# Minibinder design review: a Saccharospirillum salsuginis outer membrane protein

The target was an outer membrane protein from Saccharospirillum salsuginis.

Target sequence: MPMFTRLITIARCVLVAAGGWVATANADPYVSLSYGNALNATETITIEPDEDAHYEPITFEADFESRGLKLPPFYSFKLGWSYEPRQWRWEVELLHQKLHVPDEDLPPQLEHFEVTHGFNLFLFNLSHPLPNHDLRARLGVGTILAHPDIYIYDENGDPQLADPDKFGEIPGFLDDRYFFGGYALQGAVQKHWALSPRNGLVAELKLMHAKTRLPVYRGEVDVPNTAIAFLLGYEFGG

Starting binder sequence: MYTDSDKRKLRALKREMKARYKAALKLEAKLKKAKKKAKKKGKDTGKVKPLIDLVQAMLRRAYSGSDQKEMRAYKRRIRSR

This is the structural model for those sequences.
């Protein structure tokens, strides 16, 4: 990349950051933390082997389980800003979705299929009160940071994970098995109960859809997820 | 689960499918090794090749539509409870 092009890119990043600071200076910040669970739609999972792999394409139906009451928990963290009189909000959200394929859904080529150290949705949301009371509608788009724990039997019958450097993993950032990509969409309705001027309880019903392509042993898998999530939590600020 | 019999049958079917797949992988490895050894010694490999082809066909069908249907049937019976 030419030096001039890099300087322009740096300047653009500085201007975007400065604009963001100005926008937030006129808004009330809030944070929230919620816990819950999801009911997941049945998905057709297709594993496409690499050209030189020993196994053929694998297709199976999976009823993903989020197992929200087990550790690590199913949760949502939000950091955002409210414009007075608490009409528009914008926020970033980390939704820690968990996907487990039950044993009865696993084809014989797989020993294990989980994305439970996170099928993490990073969302940018906008929200506004609904006309008819204290409900709030939320819409968002984002991307996925996933930790696949997917084991495929090798030629000797031993279970194997994807090679850590297969698909441009982010080495040294978290561990070498997190993969960034894909897309996520969400729509939600939230109810808020004030405990004090700056403290409240929140309940949220969220419809979400996400898809990413993850590495597996000598192959790739498309992981779609469509779910209804139920979350209960706490909000500070706004 | 209130239907222990169906749960046991599902587990048994799953174990059998995995065992068949793993056994087929091992058989393929043995046949390929035997073919390589025979070729190195200048022996005829014509009888081994069809066996390798058969095992490879078995591996391609390791999770057939019939297997999937049976697994889904047991799962539905367990869940309807």
């Amino acid at each position: 990349m030419p030096m001039f092009t890099r300087l322009i890119t740096i300047a653009r990043c500085v201007l975007v950051a400065a604009g963001g600071w100005v926008a937030t200076a006129n808004a009330d910040p809030y944070v929230s933390l919620s816990y819950g669970n999801a009911l997941n739609a049945t998905e057709t999972i297709t594993i496409e082997p690499d050209e030189d792999a020993h196994y053929e394409p694998i297709t199976f139906e999976a009823d993903f389980e989020s197992r929200g009451l087990k550790l690590p928990p199913f949760y949502s963290f939000k950091l955002g800003w409210s414009y007075e009189p608490r009409q528009w909000r914008w926020e970033v959200e980390l939704l820690h979705q968990k996907l487990h394929v039950p044993d009865e859904d696993l084809p014989p080529q797989l020993e294990h299929f989980e994305v439970t150290h996170g099928f993490n949705l990073f969302l940018f949301n906008l929200s506004h009160p609904l006309p008819n009371h204290d409900l709030r509608a939320r819409l968002g788009v984002g991307t996925i940071l996933a930790h696949p724990d997917i084991y495929i039997y090798d030629e000797n019958g031993d279970p194997q994970l994807a090679d850590p450097d297969k698909f441009g993993e982010i080495p040294g950032f978290l561990d070498d098995r997190y993969f960034f990509g894909g897309y996520a969409l969400q729509g939600a309705v939230q109810k808020h109960w004030a405990l004090s001027p700056r403290n409240g309880l929140v309940a949220e019903l969220k419809l979400m859809h996400a898809k990413t392509r993850l590495p597996v042993y000598r192959g790739e898998v498309d992981v779609p997820n469509t779910a209804i999530a139920f979350l209960l939590g706490y909000e500070f600020g706004g | 689960m209130y239907t222990d019999s169906d749960k046991r049958k599902l587990r048994a079917l799953k174990r059998e499918m995995k065992a068949r797949y793993k056994a087929a992988l091992k058989l393929e490895a043995k046949l390929k090794k035997a073919k390589k050894k025979a070729k190195k010694k200048g022996k005829d490999t014509g009888k081994v090749k069809p066996l390798i082809d058969l095992v490879q066909a078995m591996l391609r069908r390791a999770y057939s539509g019939s297997d999937q249907k049976e697994m889904r049937a047991y799962k539905r019976r367990i869940r309807s409870r």

Binding was never measured; every structure and outcome here is a computed prediction.

## Helix 1 and the start of helix 3

Step 1 introduced K14R in helix 1, and the binder was predicted to bind the target far more readily. The lysine had only grazed the target's D103. The arginine packed against D103 and L106 and hydrogen-bonded to the target backbone at D103, L106, P107 and L110. Its broad guanidinium group can donate to several carbonyls at once, which probably suited this largely looped stretch. Binder K18 also gained a salt bridge to target E111, and binder Y2 a hydrogen bond to target E104, although some packing on the target's P107 and P108 was lost. This variant became the working design.

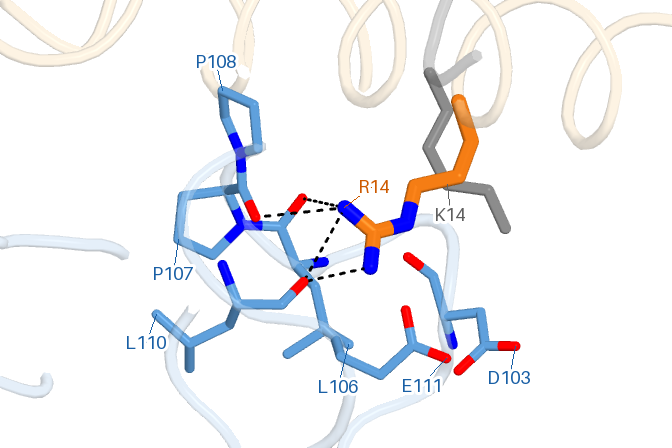
K14R beside target D103, L106, P107, P108, L110 and E111, with the old side chain gray, the new one orange and target residues blue. Throughout, dashed lines are the polar contacts of just the one model drawn; only those that persist from model to model count as bonds in the text.

Step 2 combined K22R, K26R, Q68Y and S80A, and the modelled effect was favorable for binding. In helix 3, Y68 kept the glutamine's hydrogen bonds to the target backbone at E61 and D105, and extended its packing from F60 and P107 to D105 and L106. In helix 1, R22 stayed against target Y153 and hydrogen-bonded to the backbone of G157, while R26 only brushed target N156 to D158. Position 80 made no lasting contact in either form. The step could not separate the contributions, and all four substitutions were carried forward.

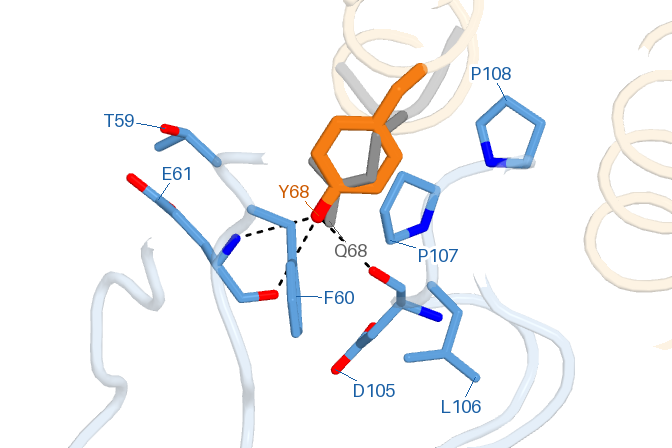
Q68Y with target T59, F60, E61 and D105 to P108.

What K7R did in step 3, basically, was leave predicted binding about where it was. Neither lysine nor arginine at this helix 1 position held a steady contact, and the hydrogen bond from binder Y2 to target E104 disappeared. With the charge unchanged and no partner engaged, the swap apparently had little to offer. The working design kept K7.

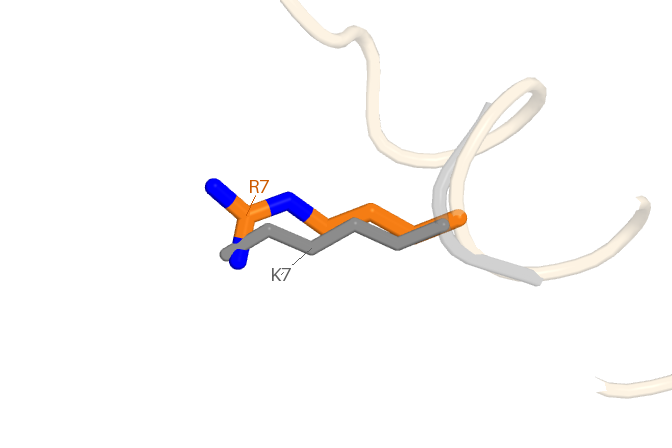
K7R, with no target residue near enough to be drawn.

## Helix 3 and the flanking positions

With A62L, R72K and K75R in step 4, the binder was expected to bind less readily. In helix 3, R72 had formed salt bridges with target E61, D63 and D105, and K75 with D63 and D105. Afterwards, K72 had no stable contact, and R75 instead packed on D105 and hydrogen-bonded to the backbone of E104. In helix 2, position 62 lost its backbone hydrogen bond to target Q109. The missing salt bridges are a plausible cause, suggesting that reach and geometry mattered as well as charge, but no substitution was isolated. The set was dropped.

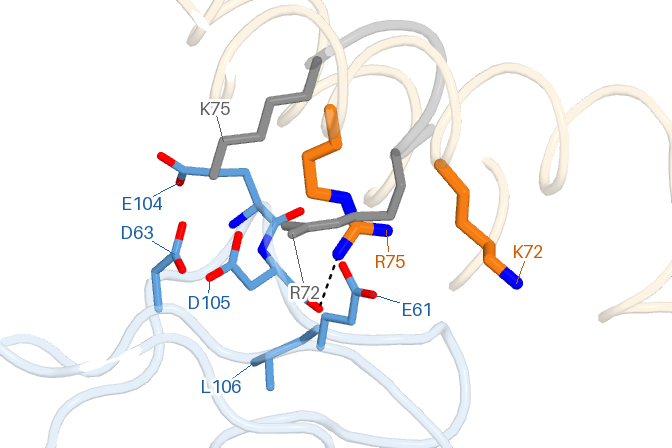
K75R and R72K with target E61, D63, E104, D105 and L106.

Step 5 brought in L25I, Y68N and R72L, with an unfavorable predicted effect on binding. The short N68 made only glancing contacts in place of the tyrosine's packing and hydrogen bonds. L72 packed on target E61 but, being uncharged, could form no salt bridges. In helix 1, I25 lay against target E155 and N156 rather than G157. A new salt bridge from binder R79 to target E61 apparently did not make up for the losses, and the working design stayed unchanged.

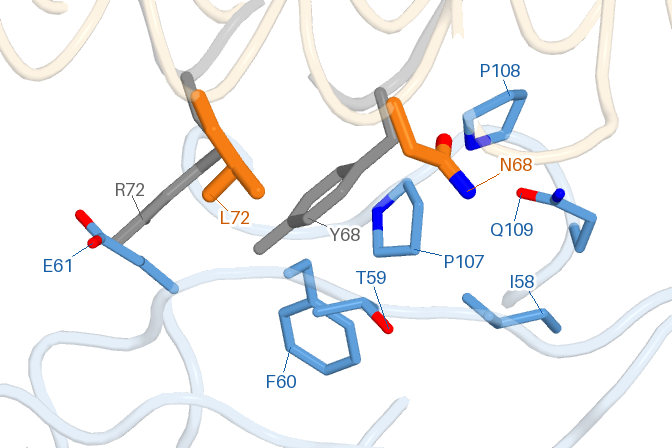
Y68N and R72L with target I58 to E61 and P107 to Q109, the old binder laid onto the new pose.

## Contacts around target P108 and Q109

What Y2F, M17D, L25F and R60Y did together in step 6 was sharply reduce predicted binding. Previously, binder Y2 had hydrogen-bonded to target E104, M17 had packed on target P108 and L25 on target G157, while binder R60 had no steady partner. The variant could not be placed reliably, so its contacts were unknown. Phenylalanine lacks the hydroxyl of Y2, an aspartate may sit poorly against proline on an acidic surface, and F25 may have been too bulky, but these remain guesses. None was kept.

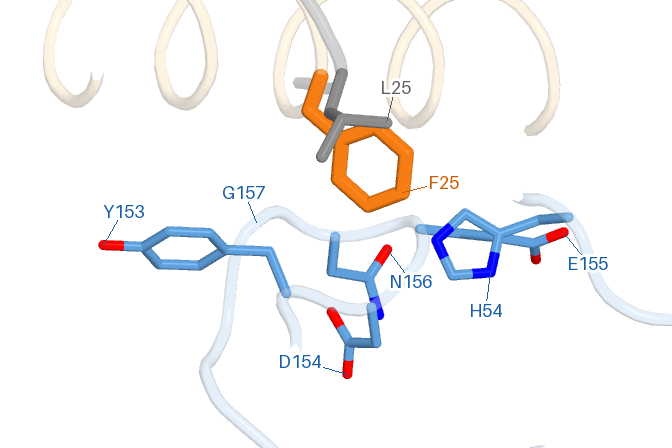
L25F with target H54 and Y153 to G157.

After A62V in step 7, the binder was predicted to bind more readily. The alanine had met target Q109 through a backbone hydrogen bond, whereas the valine packed against it. A compact, branched side chain probably filled the space well. Size seemed to matter, since the larger leucine had made no steady contact in step 4, albeit alongside other substitutions. V62 joined the working design.

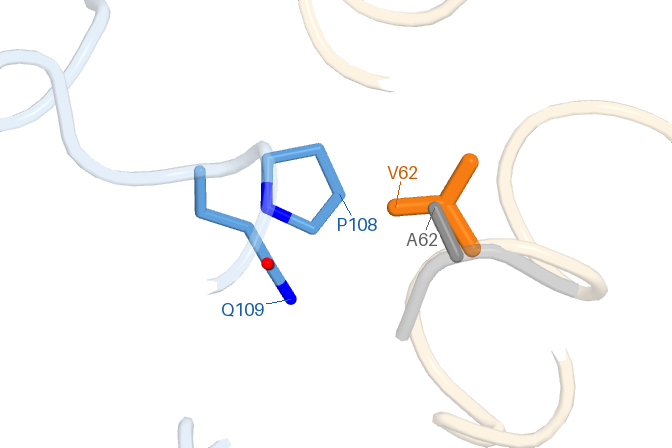
A62V with target P108 and Q109.

Step 8 tested Y21A in helix 1, and the computed effect was strongly unfavorable for binding. The tyrosine had packed on target P108, Q109 and Y153, spanning two segments far apart in sequence. With alanine, no dependable binding pose emerged. A methyl group presumably could not replace the broad face that an aromatic ring offers to a proline and another tyrosine. Y21 was retained.

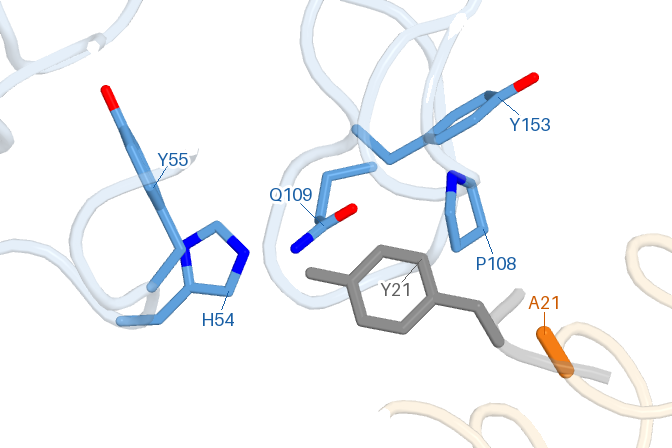
Y21A laid onto the earlier design's pose, with target H54, Y55, P108, Q109 and Y153.

What Y21G did in step 9 was likewise cut predicted binding severely. The side chain that had rested on target P108, Q109 and Y153 was gone entirely, and the binder's placement was again uncertain. Glycine can destabilize a helix, but helix-friendly alanine had also fared badly, so loss of the ring is the likelier shared cause. The working design kept its tyrosine.

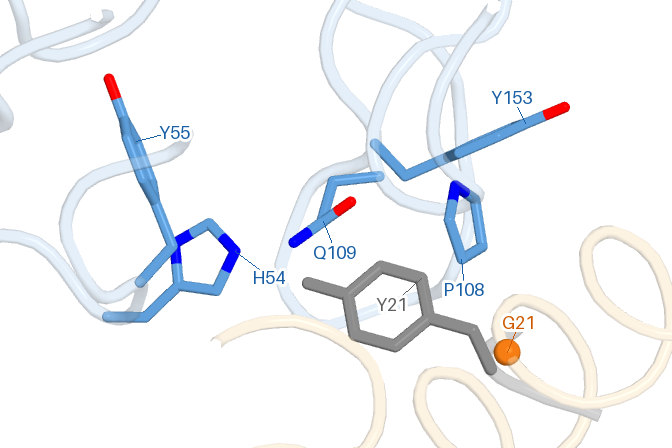
Y21G with target H54, Y55, P108, Q109 and Y153.

## The target's F60 patch and N156 loop

Step 10 restored the original glutamine with Y68Q, and the binder was expected to bind less readily. Y68 had packed on target F60, L106 and P107 and hydrogen-bonded to the backbone of E61 and D105; Q68 kept only the packing on P107. Binder R14 gained a salt bridge to target D103, but both R14 and K18 lost their bonds to target E111. This lone reversal suggests that the ring contributed to the gain in step 2, and it agrees with the sparse contacts of asparagine in step 5. Y68 stayed.

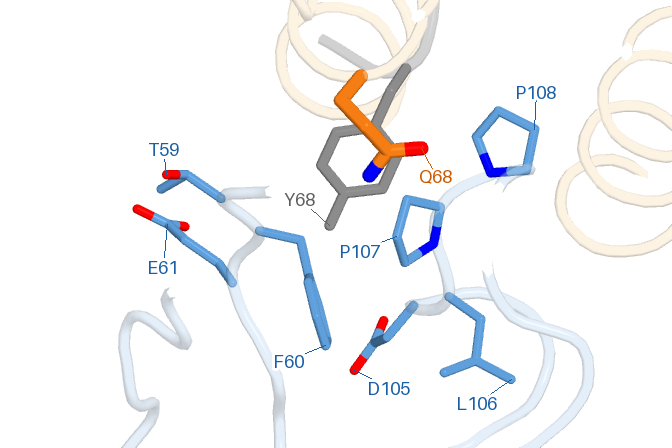
Y68Q with target T59, F60, E61 and D105 to P108.

Step 11 made R26G, whose modelled effect on binding was unfavorable. By then, R26 hydrogen-bonded to the backbone of target N156. Glycine only skimmed target E155, and neighboring binder L25 lost its packing on target G157. The long side chain may have tethered this part of helix 1 to the loop, though glycine could also have loosened the helix. R26 was retained.

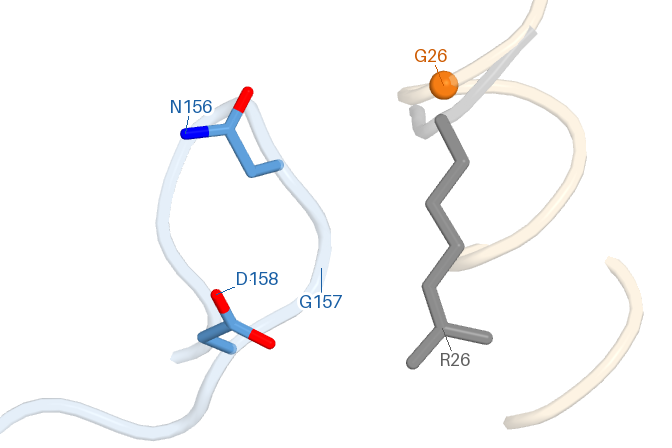
R26G with target N156, G157 and D158.

## Around target E104, Y55 and D63

What M1G, K7R and R79K did in step 12 was boost predicted binding. R7 now packed on target E104 and formed a salt bridge with it, where the lysine had no lasting contact. K79 gave up the arginine's salt bridge to target D63, and position 1 stayed clear of the target. Binder Y68 also regained packing on target D105. The new charge pair may have helped, but K7R alone had been neutral on an earlier design, so it cannot take the credit. All three substitutions entered the working design.

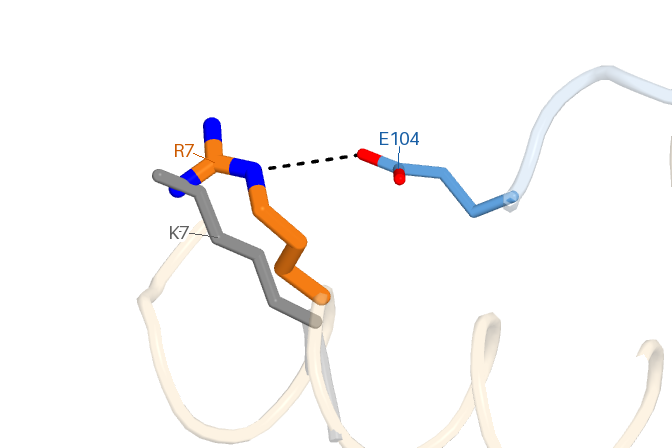
K7R with target E104.

With A34E, Y63G and R72V in step 13, the binder was predicted to bind less readily. Binder Y63 in helix 2 had packed on target Y55 and E56, while G63 merely grazed Q109. V72 lost the arginine's salt bridges to target E61, D63 and D105, and position 34 remained off the interface. Binder K79 picked up target D63, but losing both a ring and a well-placed charge probably cost more. The set was discarded.

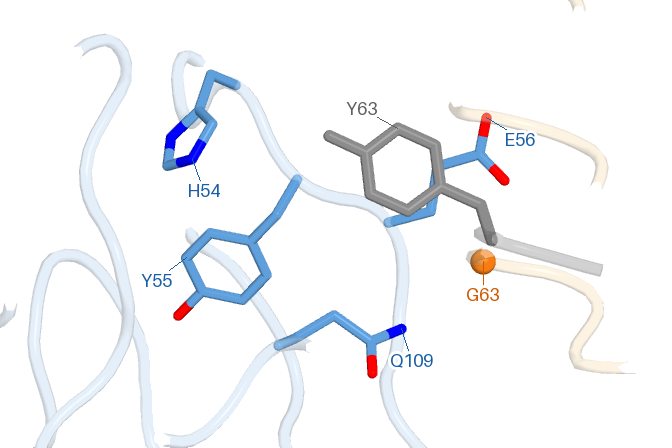
Y63G with target H54, Y55, E56 and Q109.

Step 14 combined R14M, E28R, Y63G and R72V, and the computed effect was unfavorable for binding. M14 packed on target E104, P107 and P108 but could not supply the arginine's hydrogen bonds to the backbone. V72 again had no steady contact, and G63 traded the tyrosine's packing for a backbone hydrogen bond to target Q109. New links appeared, including binder R28 to the backbone of target H54 and binder R60 to target E56. Since Y63G and R72V were also in step 13, the decline could not be pinned on R14M. Nothing was carried forward.

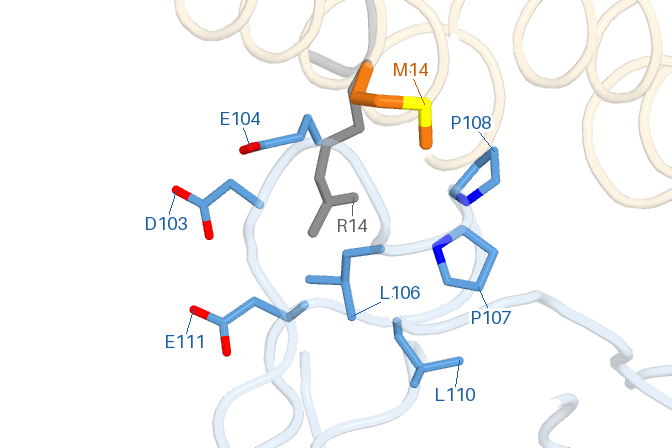
R14M with target D103, E104, L106, P107, P108, L110 and E111.

What Y2L did in step 15 was leave predicted binding essentially as it was. The tyrosine, in the binder's N-terminal loop, by then only brushed target E104, and leucine made no stable contact. There was presumably little to lose, and the working design kept Y2.

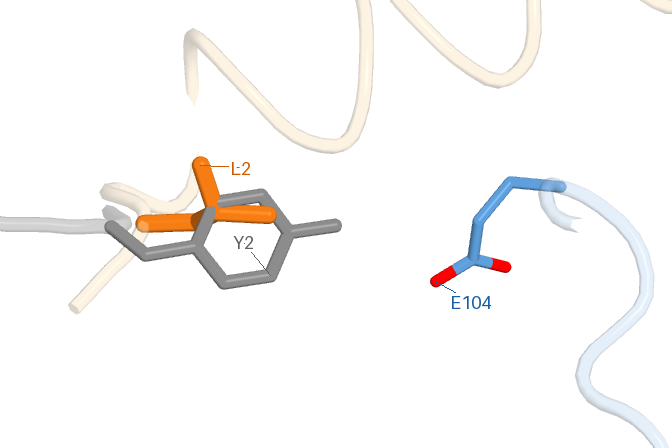
Y2L with target E104.

## The resulting design

The best design came from step 12 and carried M1G, K7R, K14R, K22R, K26R, A62V, Q68Y, R79K and S80A. It was predicted to bind far better than the starting design, with a confidently modelled interface.

Final binder sequence: GYTDSDRRKLRALRREMKARYRAALRLEAKLKKAKKKAKKKGKDTGKVKPLIDLVQAMLRRVYSGSDYKEMRAYKRRIKAR

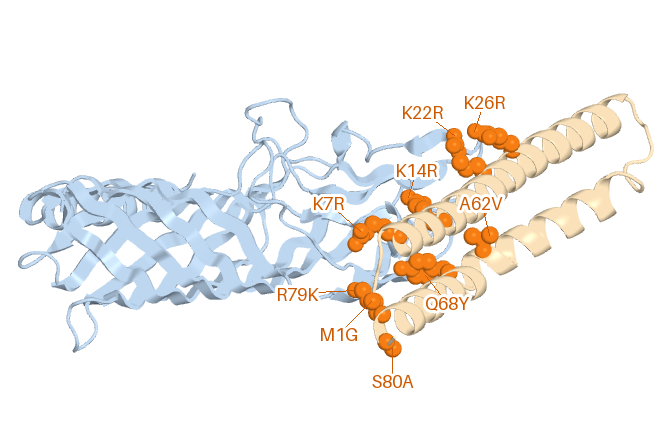
The whole final complex, with the target pale blue, the binder pale orange and side chains that differ from the start as orange spheres.

## What the target wants from a binder

The predictions favored a binder that grips the target's D103 to E111 stretch with hydrogen-bond donors and aromatic rings. Single substitutions gave the clearest support to arginine at binder position 14 for the exposed backbone, tyrosine at 21 against P108, Q109 and Y153, and tyrosine at 68 against F60, L106 and P107. They also favored valine over alanine at 62, beside target Q109, and arginine over glycine at 26, beside target N156.

Around that core, the models favored positive side chains facing the target's acids: binder R7 and R11 at E104, K18 at E111, and R72 and K75 at the patch of E61, D63 and D105. Binder M17, R22, L25 and Y63 added packing. Support for these positions was weaker, resting on contacts or combined substitutions.

The predictions argued against shrinking Y21, Y68 or R26. They also warned against replacing R72, even with lysine, or stripping binder Y63 to glycine, although those changes were never tested alone. Position 2 accepted leucine with little predicted effect.